Our target was a ribbon-helix-helix domain-containing protein from Alphaproteobacteria.

This was its sequence: MRTQRLLSRTVMPPLYHPPVKRSVEIAGHKTSISLEPVFWDMLRDAAEEEGVPINALVARIDAERIRADTPPGLASAIRVWLVTRT

And this was the starting minibinder: SREDVRKVREIIREFRRSGERYLAERRAAGLPIEDDEEYERLFLTFLAHARNRMRRLLRGLDRETRARLARELVEEFAELFARERARRRAAS

However plausible they may seem, the structures and binding effects were all computed, and none was measured.

The first mutant, R26M, was compared with the starting design, and its predicted binding was better. Arg26, in the binder's first helix, had rested against the target's Leu7, whereas the methionine found no lasting partner. So the contacts did not explain why an uncharged side chain helped here. R26M was kept, and this design became the running best.

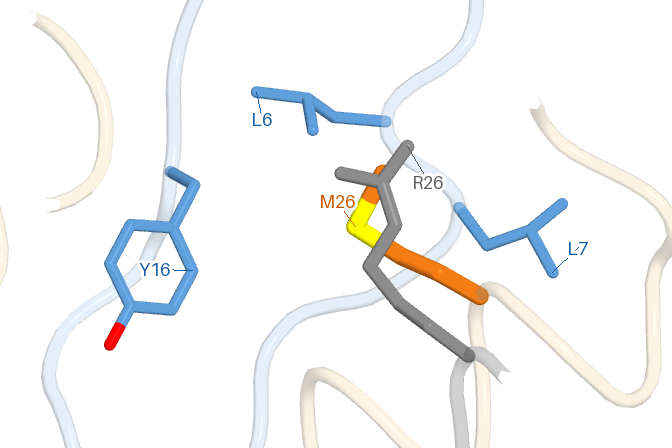
R26M near the target's Leu6, Leu7 and Tyr16, with the old side chain in gray, the new one in orange and target residues in blue. Each close-up shows one of several predicted models, with close polar atoms joined by dashes; the description keeps to bonds found in a majority of the models.

The R53K mutant was predicted to bind about as tightly as the running best. At this position in the binder's second helix, neither arginine nor lysine held a contact with the target, and the positive charge was preserved, so there was presumably little for the interface to notice. Arg53 stayed.

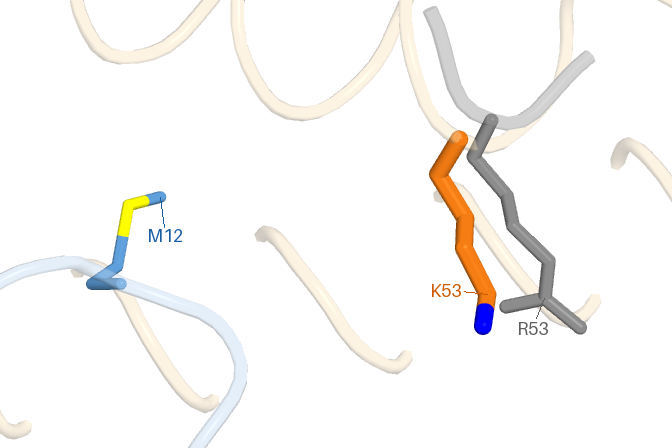
R53K, shown with the target's Met12.

With R41Y+R55K, predicted binding went down. Both positions lay in the second helix. The binder's Arg41 had lain against the target's Glu36 and Arg79, forming a salt bridge with Glu36; the uncharged tyrosine only grazed the target's Leu15 and Glu36. The binder's Arg55 had bridged to the target's Asp45 and Glu49, while lysine kept only the Asp45 bridge and sat near the target's positively charged Arg44. Poorer charge pairing was a likely cause, but the blame could not be divided, and both substitutions were dropped.

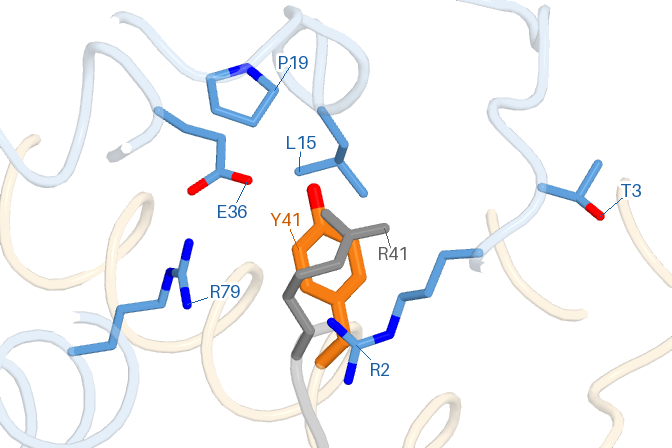
R41Y among target residues including Leu15, Pro19, Glu36 and Arg79.

As far as binding went, A48Q was predicted to be severely detrimental. Ala48, in the binder's second helix, had nestled against the target's Val38, Phe39 and Met42. With glutamine, the binder could not be placed reliably on the target, so the new contacts were unknown. Probably that hydrophobic patch had room for a methyl group and could not accept a longer, polar side chain. Alanine remained.

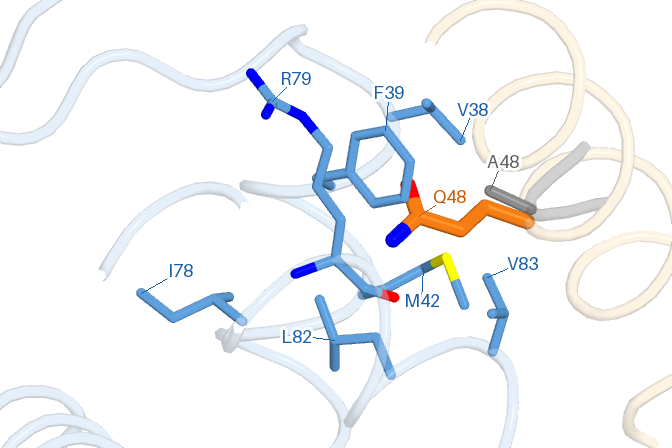
A48Q laid onto the earlier design's pose, with target residues including Val38, Phe39, Met42 and Val83.

R51K made essentially no difference to modelled binding. From the second helix, the binder's Arg51 had leaned on the target's Val83 and hydrogen-bonded to the backbone of Val83 and Arg85. Lysine gave up that packing but kept the bonds and also reached the backbone of the target's Leu82. Either long, positive donor seemed able to serve this stretch of backbone. The running best kept arginine.

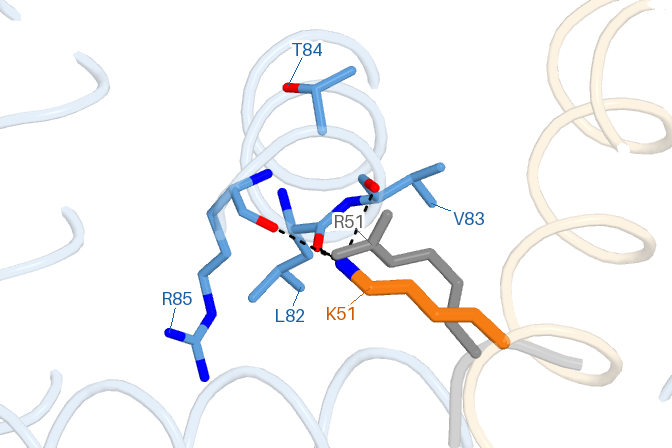
R51K beside the target's Leu82, Val83, Thr84 and Arg85.

When F46M was set against the running best, its computed binding was equivalent. Phe46, in the binder's second helix, had touched the target's Tyr16, and methionine settled on the neighboring Leu15 instead. That looked like an even trade between hydrophobic contacts on the same loop, and the substitution was not carried forward.

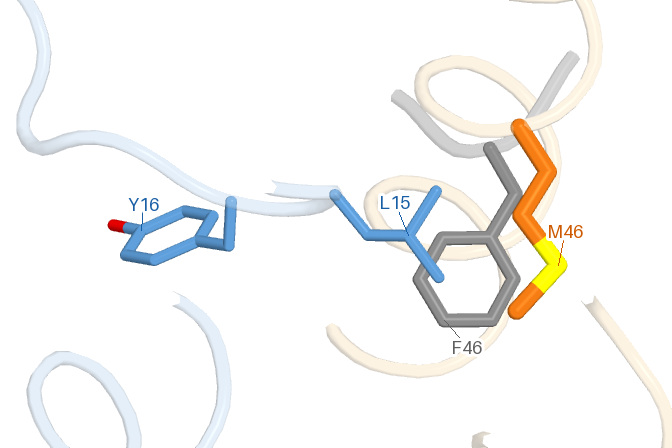
F46M with the target's Leu15 and Tyr16.

The Y22E+T45V mutant was predicted to bind more tightly than the running best, and its pose on the target shifted. In the first helix, the binder's Tyr22 had lain against the target's Thr10 and Tyr16; glutamate now met Pro14 and Leu15 and hydrogen-bonded to the backbone of Tyr16. In the second helix, the binder's Thr45 had touched the target's Tyr16, whereas valine sat against Glu36 and Phe39. A carboxylate suits backbone amides, and a nonpolar valine suits an aromatic neighbor, so either or both could have helped. They entered the running best together.

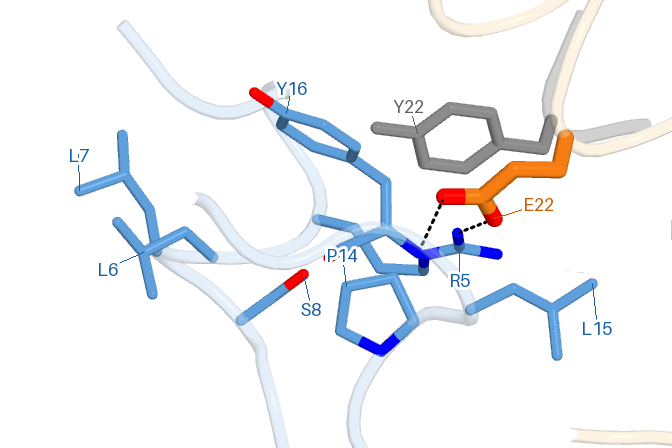
Y22E with target residues including Leu7, Pro14, Leu15 and Tyr16.

With E25Q, predicted binding stayed flat. Glu25, in the binder's first helix, had no regular partner in this pose, and glutamine merely brushed the target's Pro13. The charge apparently mattered little at this edge of the interface, and glutamate was retained.

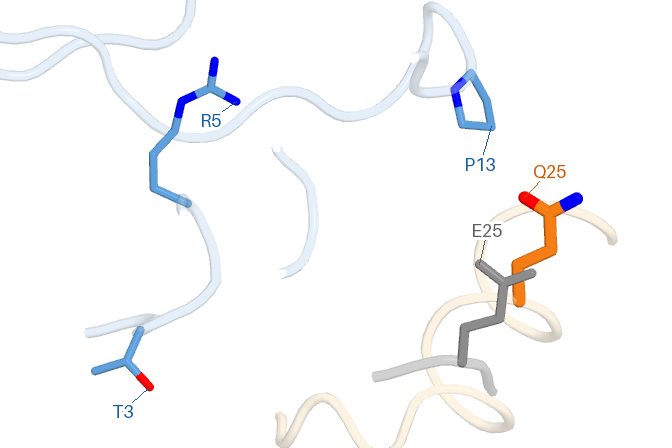
E25Q, shown with the target's Thr3, Arg5 and Pro13.

For binding the target, H49F was computed to be detrimental. His49, in the binder's second helix, had sat against the target's Leu15 and Val38, and phenylalanine touched the same residues, so the contacts alone gave no explanation. Perhaps the site preferred a smaller ring capable of hydrogen bonding. Histidine stayed.

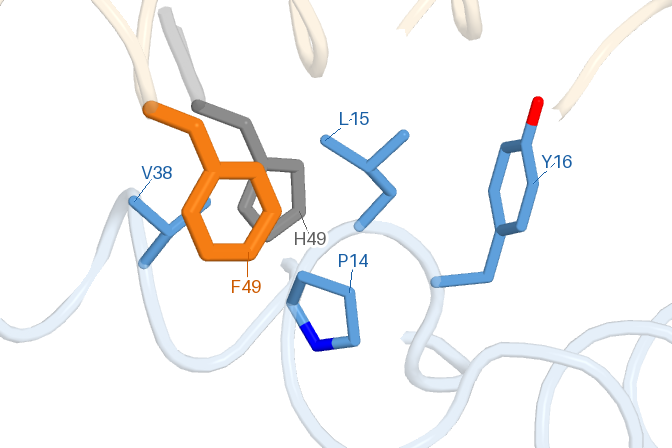
H49F near the target's Pro14, Leu15, Tyr16 and Val38.

L42H made predicted binding weaker. Leu42, in the binder's second helix, had made no persistent contact with the target, while histidine came to rest on the target's Leu15 and Tyr16. So a mutant could gain contacts and still lose ground. One possibility was that leucine supported the binder's own packing in a way a polar ring could not. The substitution was discarded.

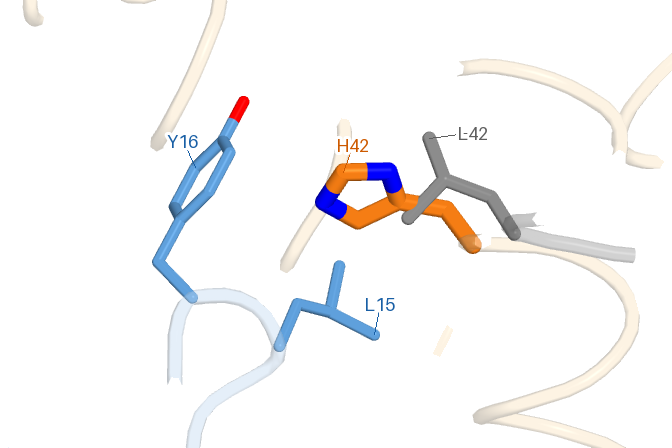
L42H beside the target's Leu15 and Tyr16.

The L42R+R51H mutant was weighed against the running best, and its predicted binding was far worse. Arginine at binder position 42 only skimmed the target's Tyr16, and put a charge where a hydrophobic side chain had been. The shorter histidine at binder position 51 still bonded to the backbone of the target's Arg85, but lost both the hydrogen bond and the packing with Val83. Either substitution could have been costly, and neither was kept.

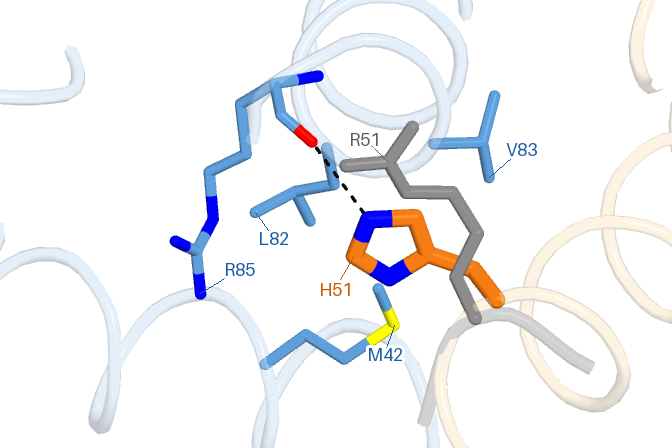
R51H with the target's Met42, Leu82, Val83 and Arg85.

The complex with the R63F mutant was modelled to be about as tight as that with the running best. Arg63, in the binder's third helix, had only just reached the target's Thr86, and phenylalanine found nothing on the target to settle against. There seemed to be little to gain or lose so far out, and the running best was unchanged.

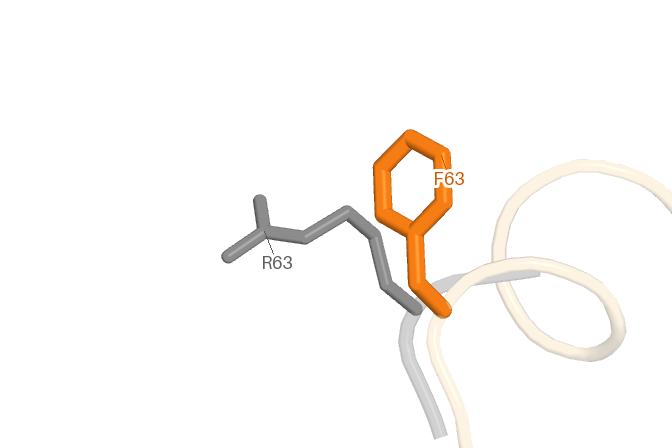
R63F, with the old binder laid onto the new pose and no target residue close enough to draw.

With G19A, predicted binding went up. Neither glycine nor alanine at this position in the binder's first helix kept a contact with the target, so direct contacts did not account for the gain. Alanine favors a helix much more than glycine does, and it may have steadied the segment facing the target's loop. G19A joined the running best.

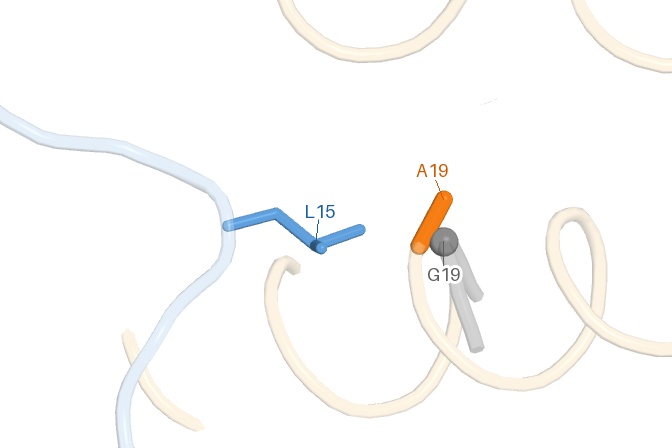
G19A, shown with the target's Leu15.

E22R was detrimental to predicted binding. By now Glu22, in the binder's first helix, lay against the target's Pro14 and Leu15 and hydrogen-bonded to the backbone of Leu15 and Tyr16. Arginine lost all of that and simply leaned on Tyr16. Its side chain cannot accept hydrogen bonds from backbone amides as a carboxylate can, which probably explained the decline. Glutamate was retained.

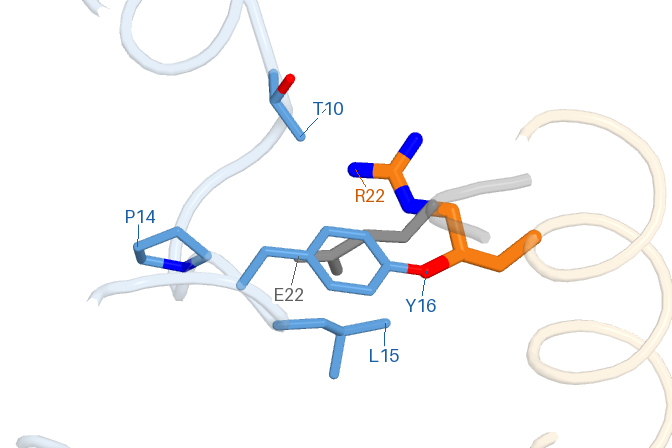
E22R near the target's Thr10, Pro14, Leu15 and Tyr16.

L42M made computed binding much weaker. In the running best, Leu42 of the binder's second helix now rested on the target's Tyr16, and methionine did not hold that contact. Yet histidine had touched Tyr16 and also fared worse than leucine, so that contact could hardly be the whole story. Leucine's branched, nonpolar shape seemed to matter, perhaps for positioning the binder's helices. Leucine stayed again.

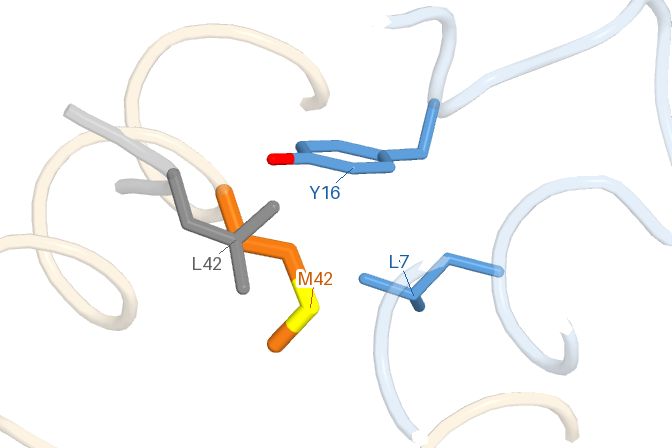
L42M with the target's Leu7 and Tyr16.

The E37D mutant was compared with the running best, and its predicted binding was judged equivalent. The substitution shortened an acidic side chain in the binder's second helix without altering its charge. Neither version engaged the target, which fitted the lack of an effect, and Glu37 remained.

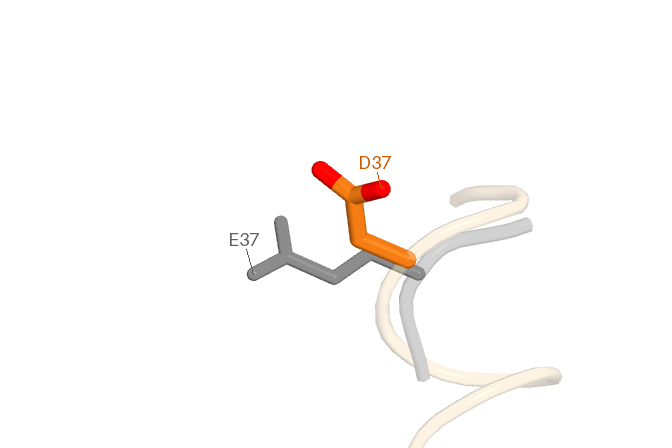
E37D, with no target residue near enough to be drawn.

The S18Q mutant was predicted to bind more tightly than the running best. Ser18, in the binder's first helix, had scarcely reached the target's Leu15, whereas the longer glutamine lay against both Met12 and Leu15. Elsewhere, the target's Tyr16 gained packing from the binder's Met26 and a hydrogen bond from the binder's Arg41. The added reach likely improved the fit along the target's loop, and S18Q was kept.

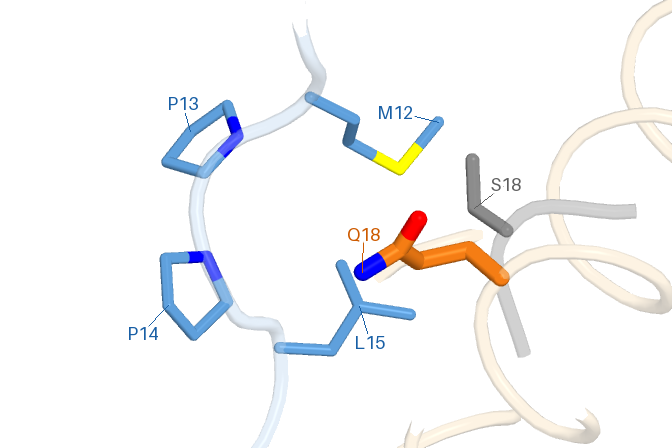
S18Q beside the target's Met12, Pro13, Pro14 and Leu15.

That left R26M+Y22E+T45V+G19A+S18Q as the best design overall. Its predicted binding was far better than that of the starting design, and its interface was modelled with confidence.

This was its sequence: SREDVRKVREIIREFRRQAERELAEMRAAGLPIEDDEEYERLFLVFLAHARNRMRRLLRGLDRETRARLARELVEEFAELFARERARRRAAS

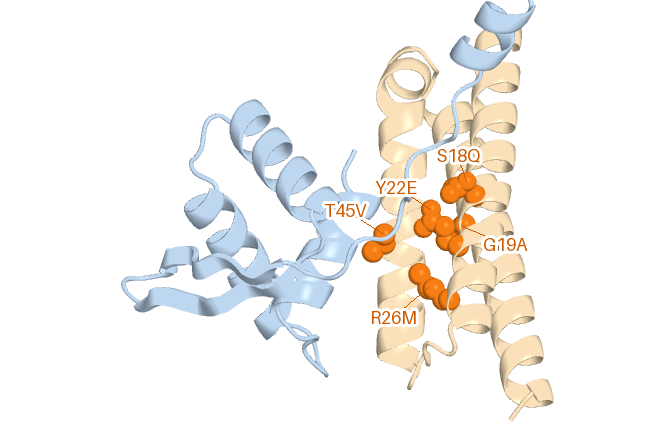
The whole final complex, with the target in pale blue, the binder in pale orange and the side chains that differ from the start as orange spheres.

So what did this target want from a binder? Along its loop from Met12 to Tyr16, the predictions favored close packing combined with hydrogen bonds to the backbone. The binder's Phe15, Gln18, Met26 and Phe46 covered the loop's side chains, with glutamine preferred to serine at 18 and methionine tolerated at 46 in an earlier pose. The binder's Glu22 and His49 bonded to the loop's backbone in the final model, and alanine was preferred to glycine at binder position 19, possibly for a steadier helix.

Against the target's helices, the predictions favored a small side chain at binder position 48, facing Val38, Phe39 and Met42, with the binder's nonpolar Val45 and Leu47 alongside. They also accepted either arginine or lysine at binder position 51 as a long donor to the backbone around the target's Val83. The binder's Arg41 and Arg55 paired with the target's Glu36 and Glu49, though they were only tested together. The bridge to the target's Asp45 came and went without tracking the outcomes.

On the binder, the predictions argued against glutamine at 48, arginine at 22, phenylalanine at 49, and tyrosine at 41 combined with lysine at 55. They also argued against every replacement tried for Leu42, even one as similar as methionine.